Designing a minibinder for a SnoaL-like protein from Sphaerobacter

The binder covers an exposed strand and the neighboring sheet surface of a SnoaL-like domain-containing protein from Sphaerobacter. Every structure and outcome here is computed, and none rests on a binding measurement.

Target: MAAIDLAREYISRVNGRDGSGAAALFAQDGEIIAPVGRVYRGWDAIAAFIEAAPPATTAQIAERTMGTHRVVLHGVVQTPRFAPAQIEWIFDVDGDRIRRLTINHLRD

Starting binder, 82 residues: SREAAEKIAKKIVDFAKKNGLDVSVSDDGDKITVIIRYKEPDEDGKDIPVELIIPIDPNTVSVILDLLGHVLSQKDVDVDLN

Modelled complex:
């Protein structure tokens, strides 16, 4: 599975509220680096992070593939309580698994 | 509308060509996608190939344009062109 396919599948599973399924895309010791630098390492922590997030709608607007091991997604996340946020997802991939996902807020 | 998406795609293609970027368009009958190919330096300063894939949705035009501005600010663009 190419790095872009892993990134697209992550977004699909998160949008479907499948936290354990999204976590399964990661290496066993993989990590999410959330905004402000909080780290969730391993499948259980990653699934809990995804499942604890408030309901949100993600509109993916562009994808950047950078070599064979890095994909950056750009999108807008809408939640009921907050203004829409422009988000950058940086996927670092090793083989068929995500080793690290960095999530950044852009523009405010 | 499909006609609006075609106009937006043309504008993005013209913009990419004006800036010397490799650009192509994919149209599967349902969705128009613009693909821009360029290079960015990695951590060691070596240029790596980057492929920017933009599915065209007329309802997100302003966001698409903001993204292009963001990408170009991360790319080493010749300031003489700006």
């Amino acid at each position: 599975m190419a790095a872009i396919d892993l990134a697209r599948e992550y977004i699909s599973r998160v949008n479907g509220r499948d936290g354990s399924g999204a976590a399964a895309l990661f290496a066993q010791d993989g990590e999410i680096i959330a905004p402000v630098g909080r780290v969730y390492r391993g499948w259980d922590a990653i699934a809990a992070f995804i499942e604890a997030a408030p309901p949100a709608t993600t509109a993916q607007i562009a994808e950047r593939t950078m070599g064979t091991h890095r994909v950056v997604l750009h999108g807008v996340v809408q939640t009921p309580r907050f203004a829409p946020a422009q988000i950058e997802w940086i996927f670092d991939v090793d083989g068929d698994r995500i080793r690290r996902l960095t999530i950044n807020h852009l523009r405010d | 509308s499909r006609e609006a998406a075609e106009k937006i795609a043309k504008k993005i293609v013209d913009f990419a060509k004006k800036n010397g970027l490799d650009v192509s368009v994919s149209d599967d009958g349902d969705k128009i996608t613009v693909i821009i190919r360029y290079k960015e330096p990695d951590e060691d300063g070596k240029d790596i190939p980057v492929e920017l894939i933009i599915p065209i949705d007329p309802n997100t035009v302003s966001v698409i344009l903001d993204l292009l501005g963001h990408v170009l600010s991360q790319k080493d663009v010749d300031v003489d062109l700006n």

At the start, the binder's third strand pairs with the target's backbone at E63, T65 and G67, while its second helix lies against the adjoining surface. Each variant is made from, and compared with, the best design so far.

1. Problem: Binder P55, on the third strand, only grazes target I61 and A62. Would P to F at position 55 hurt the predicted grip? Solution: No, it would improve it, and the mutation is kept. F55 rests against target I61 and E63 and forms a backbone hydrogen bond with I61. Supplying the backbone NH that proline lacks probably extends the strand pairing, outweighing a lost salt bridge between binder D66 and target R107.

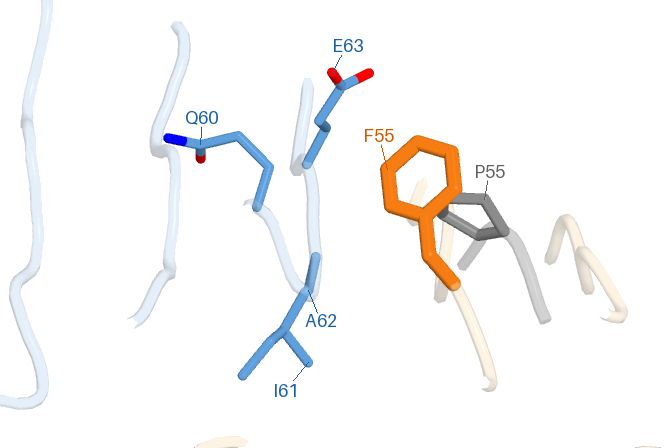
P to F at position 55 beside target I61 and E63, with the old side chain gray, the new one orange and target residues blue. These views use one predicted model apiece and draw its polar contacts as dashes; a bond that most other predictions lack is treated as absent in the text.

2. Problem: Binder L52 brushes target A62, E63 and R64, while F55 holds I61 and E63. Do L to R at position 52 and F to V at position 55 weaken or strengthen predicted binding? Solution: They weaken it greatly, leaving no reliable binding arrangement. A positive charge near target R64 or the missing ring could be responsible.

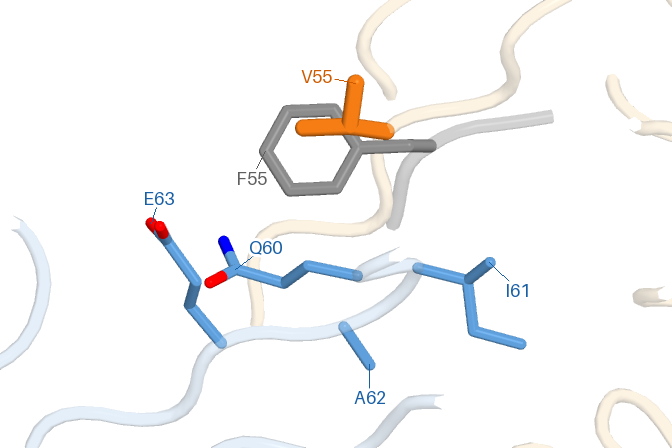
F to V at position 55, with target I61 and E63.

3. Problem: Binder E51 pairs with the backbone of target T65, and L52 lightly meets A62 through R64. Any predicted penalty from E to L at position 51 with L to Y at position 52? Solution: Yes, a large one. The complex cannot be modelled with confidence, so no contacts single out either mutation.

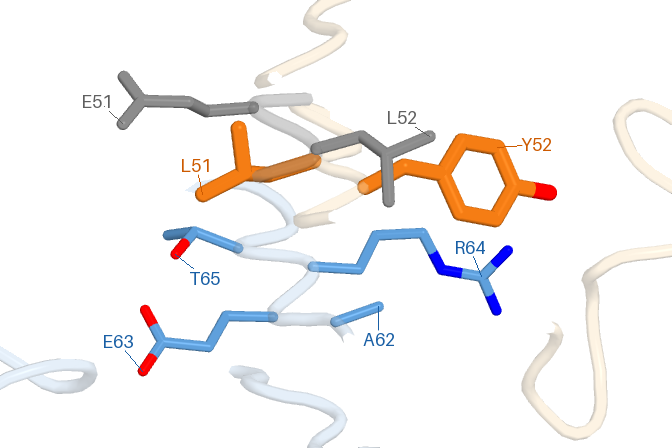
E to L at position 51 and L to Y at position 52, overlaid on the earlier pose by target A62 through T65.

4. Problem: Binder E51 holds target T65 through its backbone. Does E to W at position 51 weaken binding? Solution: No, predicted binding looks unaffected, and E51 stays. W51 makes the same hydrogen bond, suggesting that the backbone does the work here.

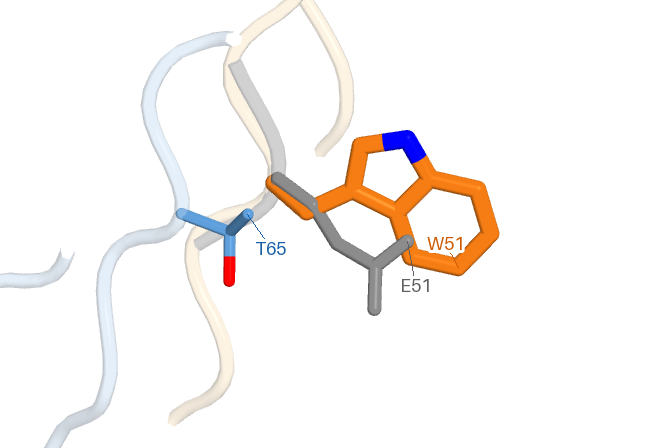
E to W at position 51, with target T65.

5. Problem: Binder L67, on the second helix, leans on target I61. Does L to M at position 67 leave the target more firmly bound? Solution: Yes, far more firmly by prediction, and this becomes the best design so far. M67 settles against target H74, G75 and Q86. Elsewhere, binder Y38 gains a hydrogen bond to target R64, L52 presses on R64, and V71 meets A62. The flexible, unbranched methionine probably lets the helix seat better.

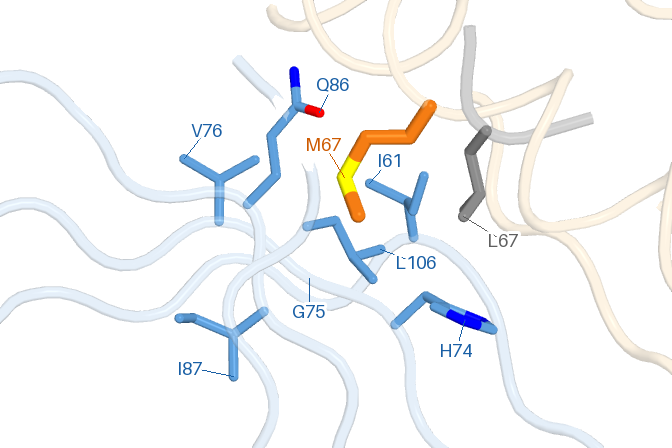
L to M at position 67, with target I61, H74, G75 and Q86.

6. Problem: Binder E51 pairs with target T65, and M67 covers H74, G75 and Q86. Would E to Q at position 51 with M to N at position 67 hurt the grip? Solution: No, binding is expected to hold steady, and neither is adopted. Q51 keeps the pairing, while N67 touches target H74 and hydrogen-bonds to Q86. That bond may offset binder V71's lost packing on target A62 and H74.

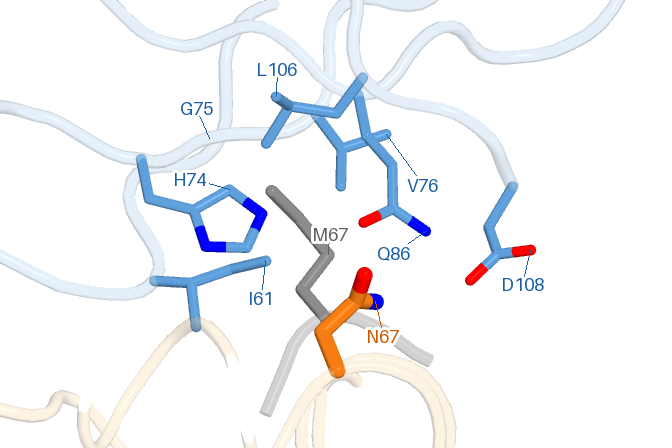
M to N at position 67, with target H74, G75 and Q86.

7. Problem: Binder P49 and E51 make backbone hydrogen bonds with target G67 and T65, respectively. Do P to N at position 49 and E to P at position 51 weaken or strengthen binding? Solution: They weaken predicted binding severely, and no dependable placement emerges. Proline at 51 removes a backbone NH and plausibly disrupts the pairing, though N49 may contribute.

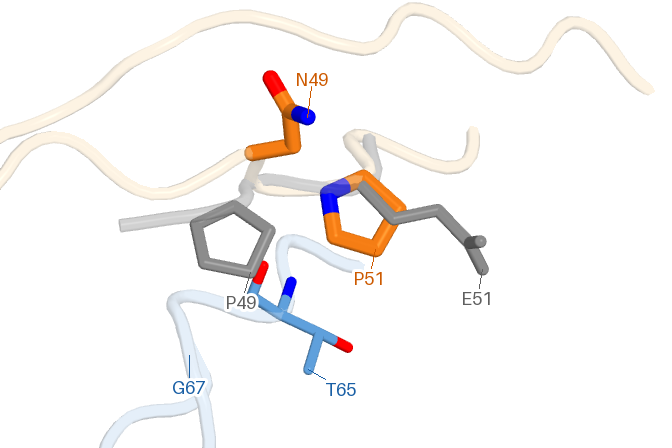
P to N at position 49 and E to P at position 51, overlaid on the earlier pose by target T65 and G67.

8. Problem: Binder Y38, on the second strand, hydrogen-bonds to target R64, while binder K75 has no lasting target contact. Any penalty from Y to V at position 38 with K to R at position 75? Solution: Yes, a heavy predicted penalty. Neither new residue holds the target, and binder V71 loses its backbone hydrogen bond to R64. Binder E40 gains a salt bridge to R64, which apparently cannot compensate.

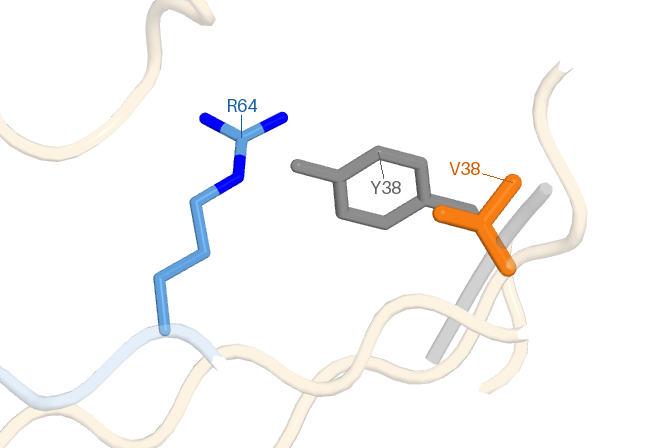
Y to V at position 38, with target R64.

9. Problem: Binder Y38 bonds to target R64, and E40 skims M66. Does Y to M at position 38 with E to P at position 40 weaken binding? Solution: Yes, sharply in the prediction. M38 only grazes R64, P40 loses contact, and the binder shifts, losing packing on target M66 and G75. The missing tyrosine bond or a proline-distorted strand could explain it.

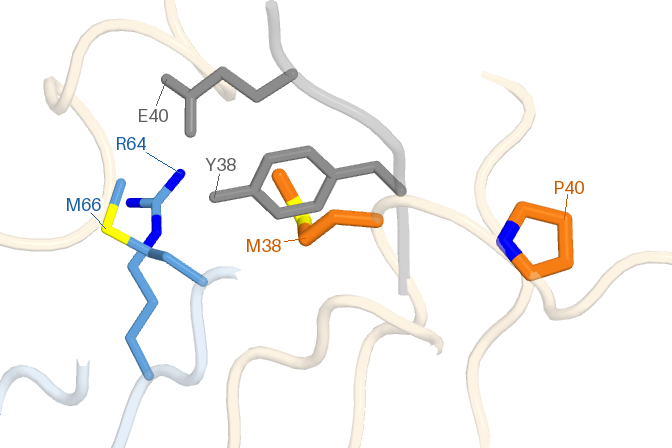
Y to M at position 38 and E to P at position 40, with target R64 and M66.

10. Problem: Binder V50 nestles against target R64 and M66. Does V to R at position 50 leave the target more firmly bound? Solution: No, much less firmly, as computed. R50 just brushes target T65 and M66. Binder Y38 loses its bond to R64, and I48 and P49 lose their packing. A long, positive side chain probably fits poorly beside the target's arginine.

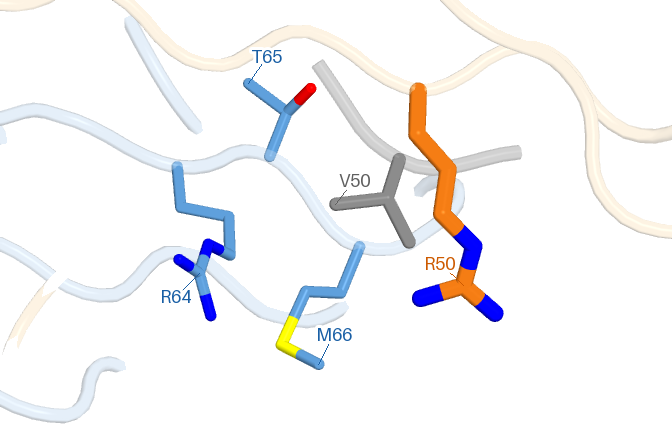
V to R at position 50, with target R64, T65 and M66.

11. Problem: Binder loop residues D57 and T60 have no steady hold on the target. Would D to M at position 57 with T to Q at position 60 hurt the grip? Solution: No, it is predicted to improve, and both mutations carry forward. M57 makes no lasting contact, and binder Q60 only grazes target A59 and I61, so the contacts do not explain the gain.

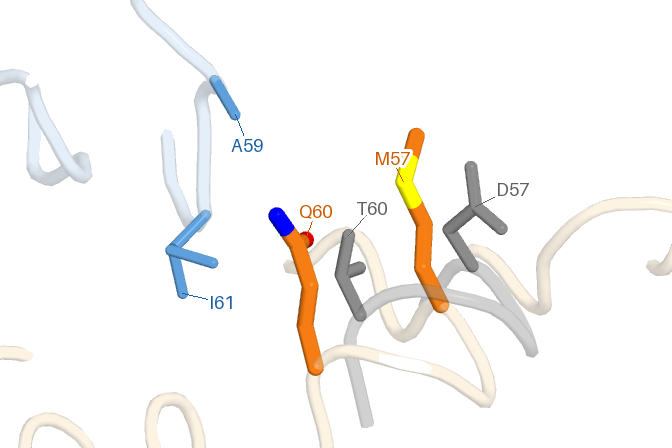
D to M at position 57 and T to Q at position 60, with target A59 and I61.

12. Problem: Binder D66 has only glancing contact with target Q86. Does D to K at position 66 weaken or strengthen binding? Solution: Neither; predicted binding is steady, and D66 stays. K66 is just as loosely engaged, which probably explains why reversing the charge matters little.

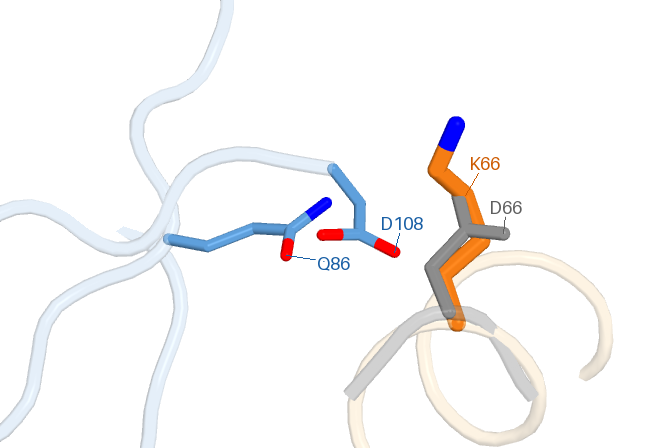
D to K at position 66, with target Q86 and D108.

13. Problem: Binder E51 pairs with target T65, and binder Q60 skims A59 and I61. Any penalty from E to W at position 51 with Q to W at position 60? Solution: Yes, a predicted penalty. W51 keeps the pairing, while W60 lies on target V76 and Q78. Since W51 alone was neutral earlier, the bulky loop residue is the likelier cause, despite its added contacts.

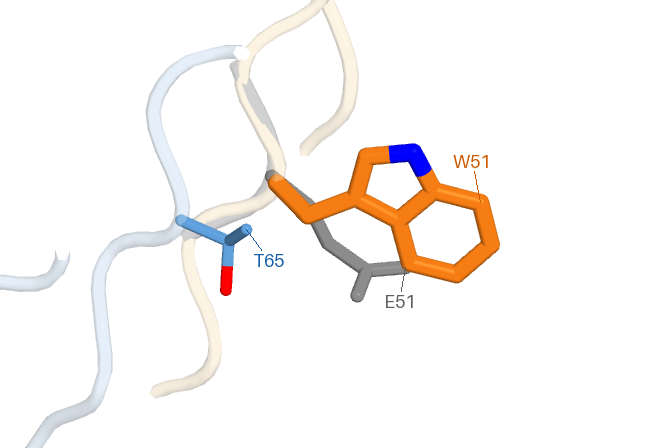
E to W at position 51, with target T65.

14. Problem: Binder M67 sits against target H74, G75 and Q86. Does M to W at position 67 weaken binding? Solution: Yes, the prediction says it does. W67 lies on target I61, A62 and H74, and binder Y38 and V71 both lose their hydrogen bonds to R64. The large ring probably unseats the helix.

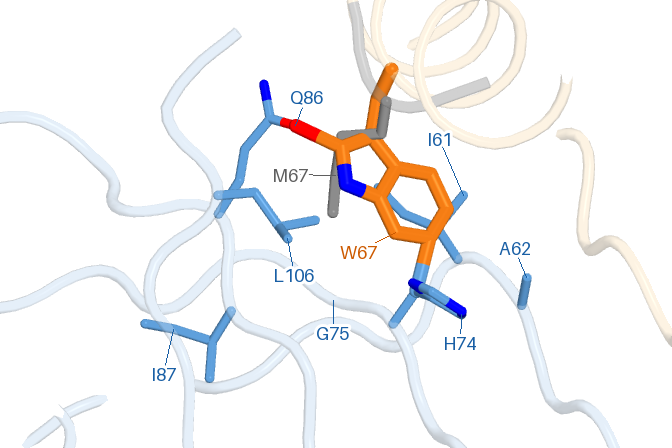
M to W at position 67, with target I61, A62, H74, G75 and Q86.

15. Problem: Binder Y38 bonds to target R64, and E51 pairs with T65. Do Y to F at position 38 and E to L at position 51 leave the target more firmly bound? Solution: No, far less firmly by prediction, with no trustworthy arrangement. Phenylalanine lacks tyrosine's hydroxyl, but L51 also appears in variant 3, so either mutation could be the cause.

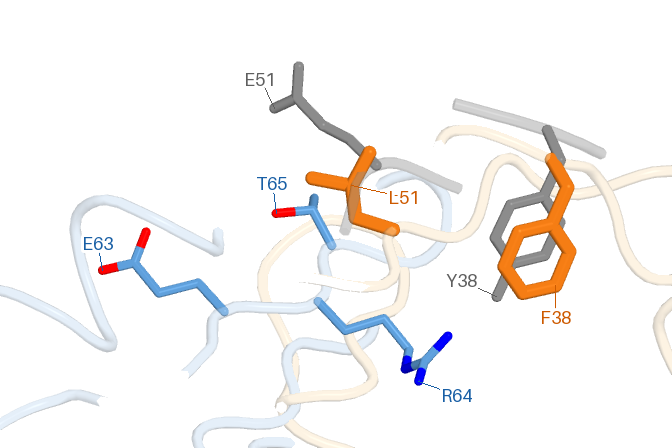
Y to F at position 38 and E to L at position 51, overlaid on the earlier pose by target E63, R64 and T65.

16. Problem: Binder I48 rests on target M66, and V50 on R64 and M66. Would I to V at position 48 with V to T at position 50 hurt the grip? Solution: No, modelled binding holds steady, and neither is kept. V48 meets target M66 and G67, T50 stays on R64, and binder E40 gains a salt bridge to R64. Threonine's valine-like shape probably preserves the fit.

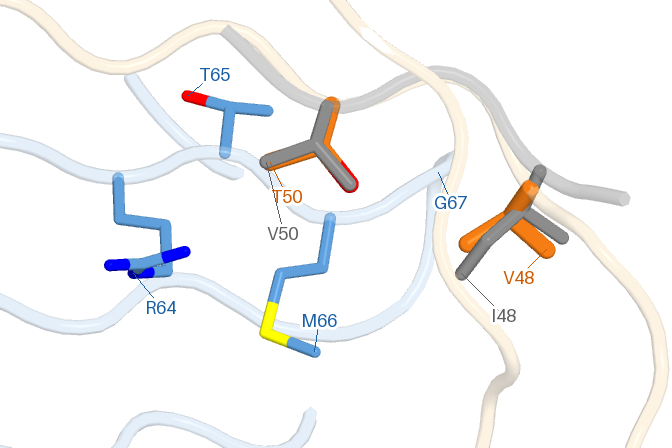
I to V at position 48 and V to T at position 50, with target R64, M66 and G67.

17. Problem: Binder I48 lies against target M66. Does I to V at position 48, on its own, weaken or strengthen binding? Solution: Neither, according to the prediction, and I48 stays. V48 touches target G67 instead, suggesting some leeway at this end of the strand.

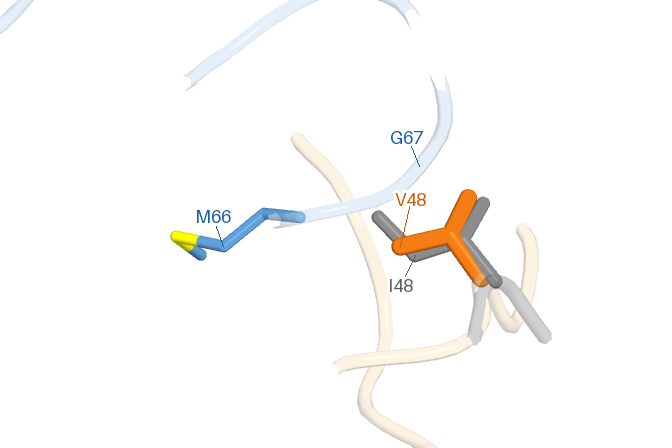
I to V at position 48, with target M66 and G67.

The overall best is variant 11, carrying F55, M57, Q60 and M67. It is predicted to bind far better than the start, with a confidently modelled interface.

Final binder: SREAAEKIAKKIVDFAKKNGLDVSVSDDGDKITVIIRYKEPDEDGKDIPVELIIFIMPNQVSVILDMLGHVLSQKDVDVDLN

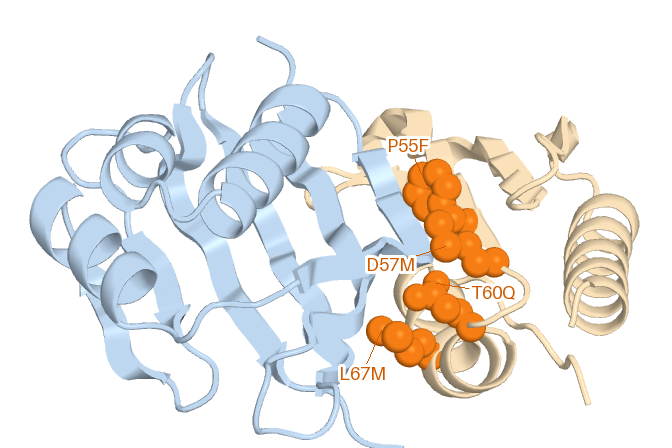
The final complex, with the target pale blue, the binder pale orange and side chains that differ from the start as orange spheres.

The predictions favor a strand whose positions 49, 51, 53 and 55 pair with the backbone of target G67, T65, E63 and I61. Phenylalanine suits 55, and compact valine or threonine suits 50. On the helix, methionine at 67 fits target H74, G75 and Q86, and asparagine looks comparable in the one pairing tried. Target R64 appears best held by binder Y38 and the backbone of V71, although position 38 is never changed alone. Methionine at 57 and glutamine at 60 are favored as a pair.

The predictions argue against arginine at 50 and tryptophan at 67. With less certainty, because the mutations come in pairs, they also disfavor replacing Y38, leucine or proline at 51, arginine or tyrosine at 52, and tryptophan at 60.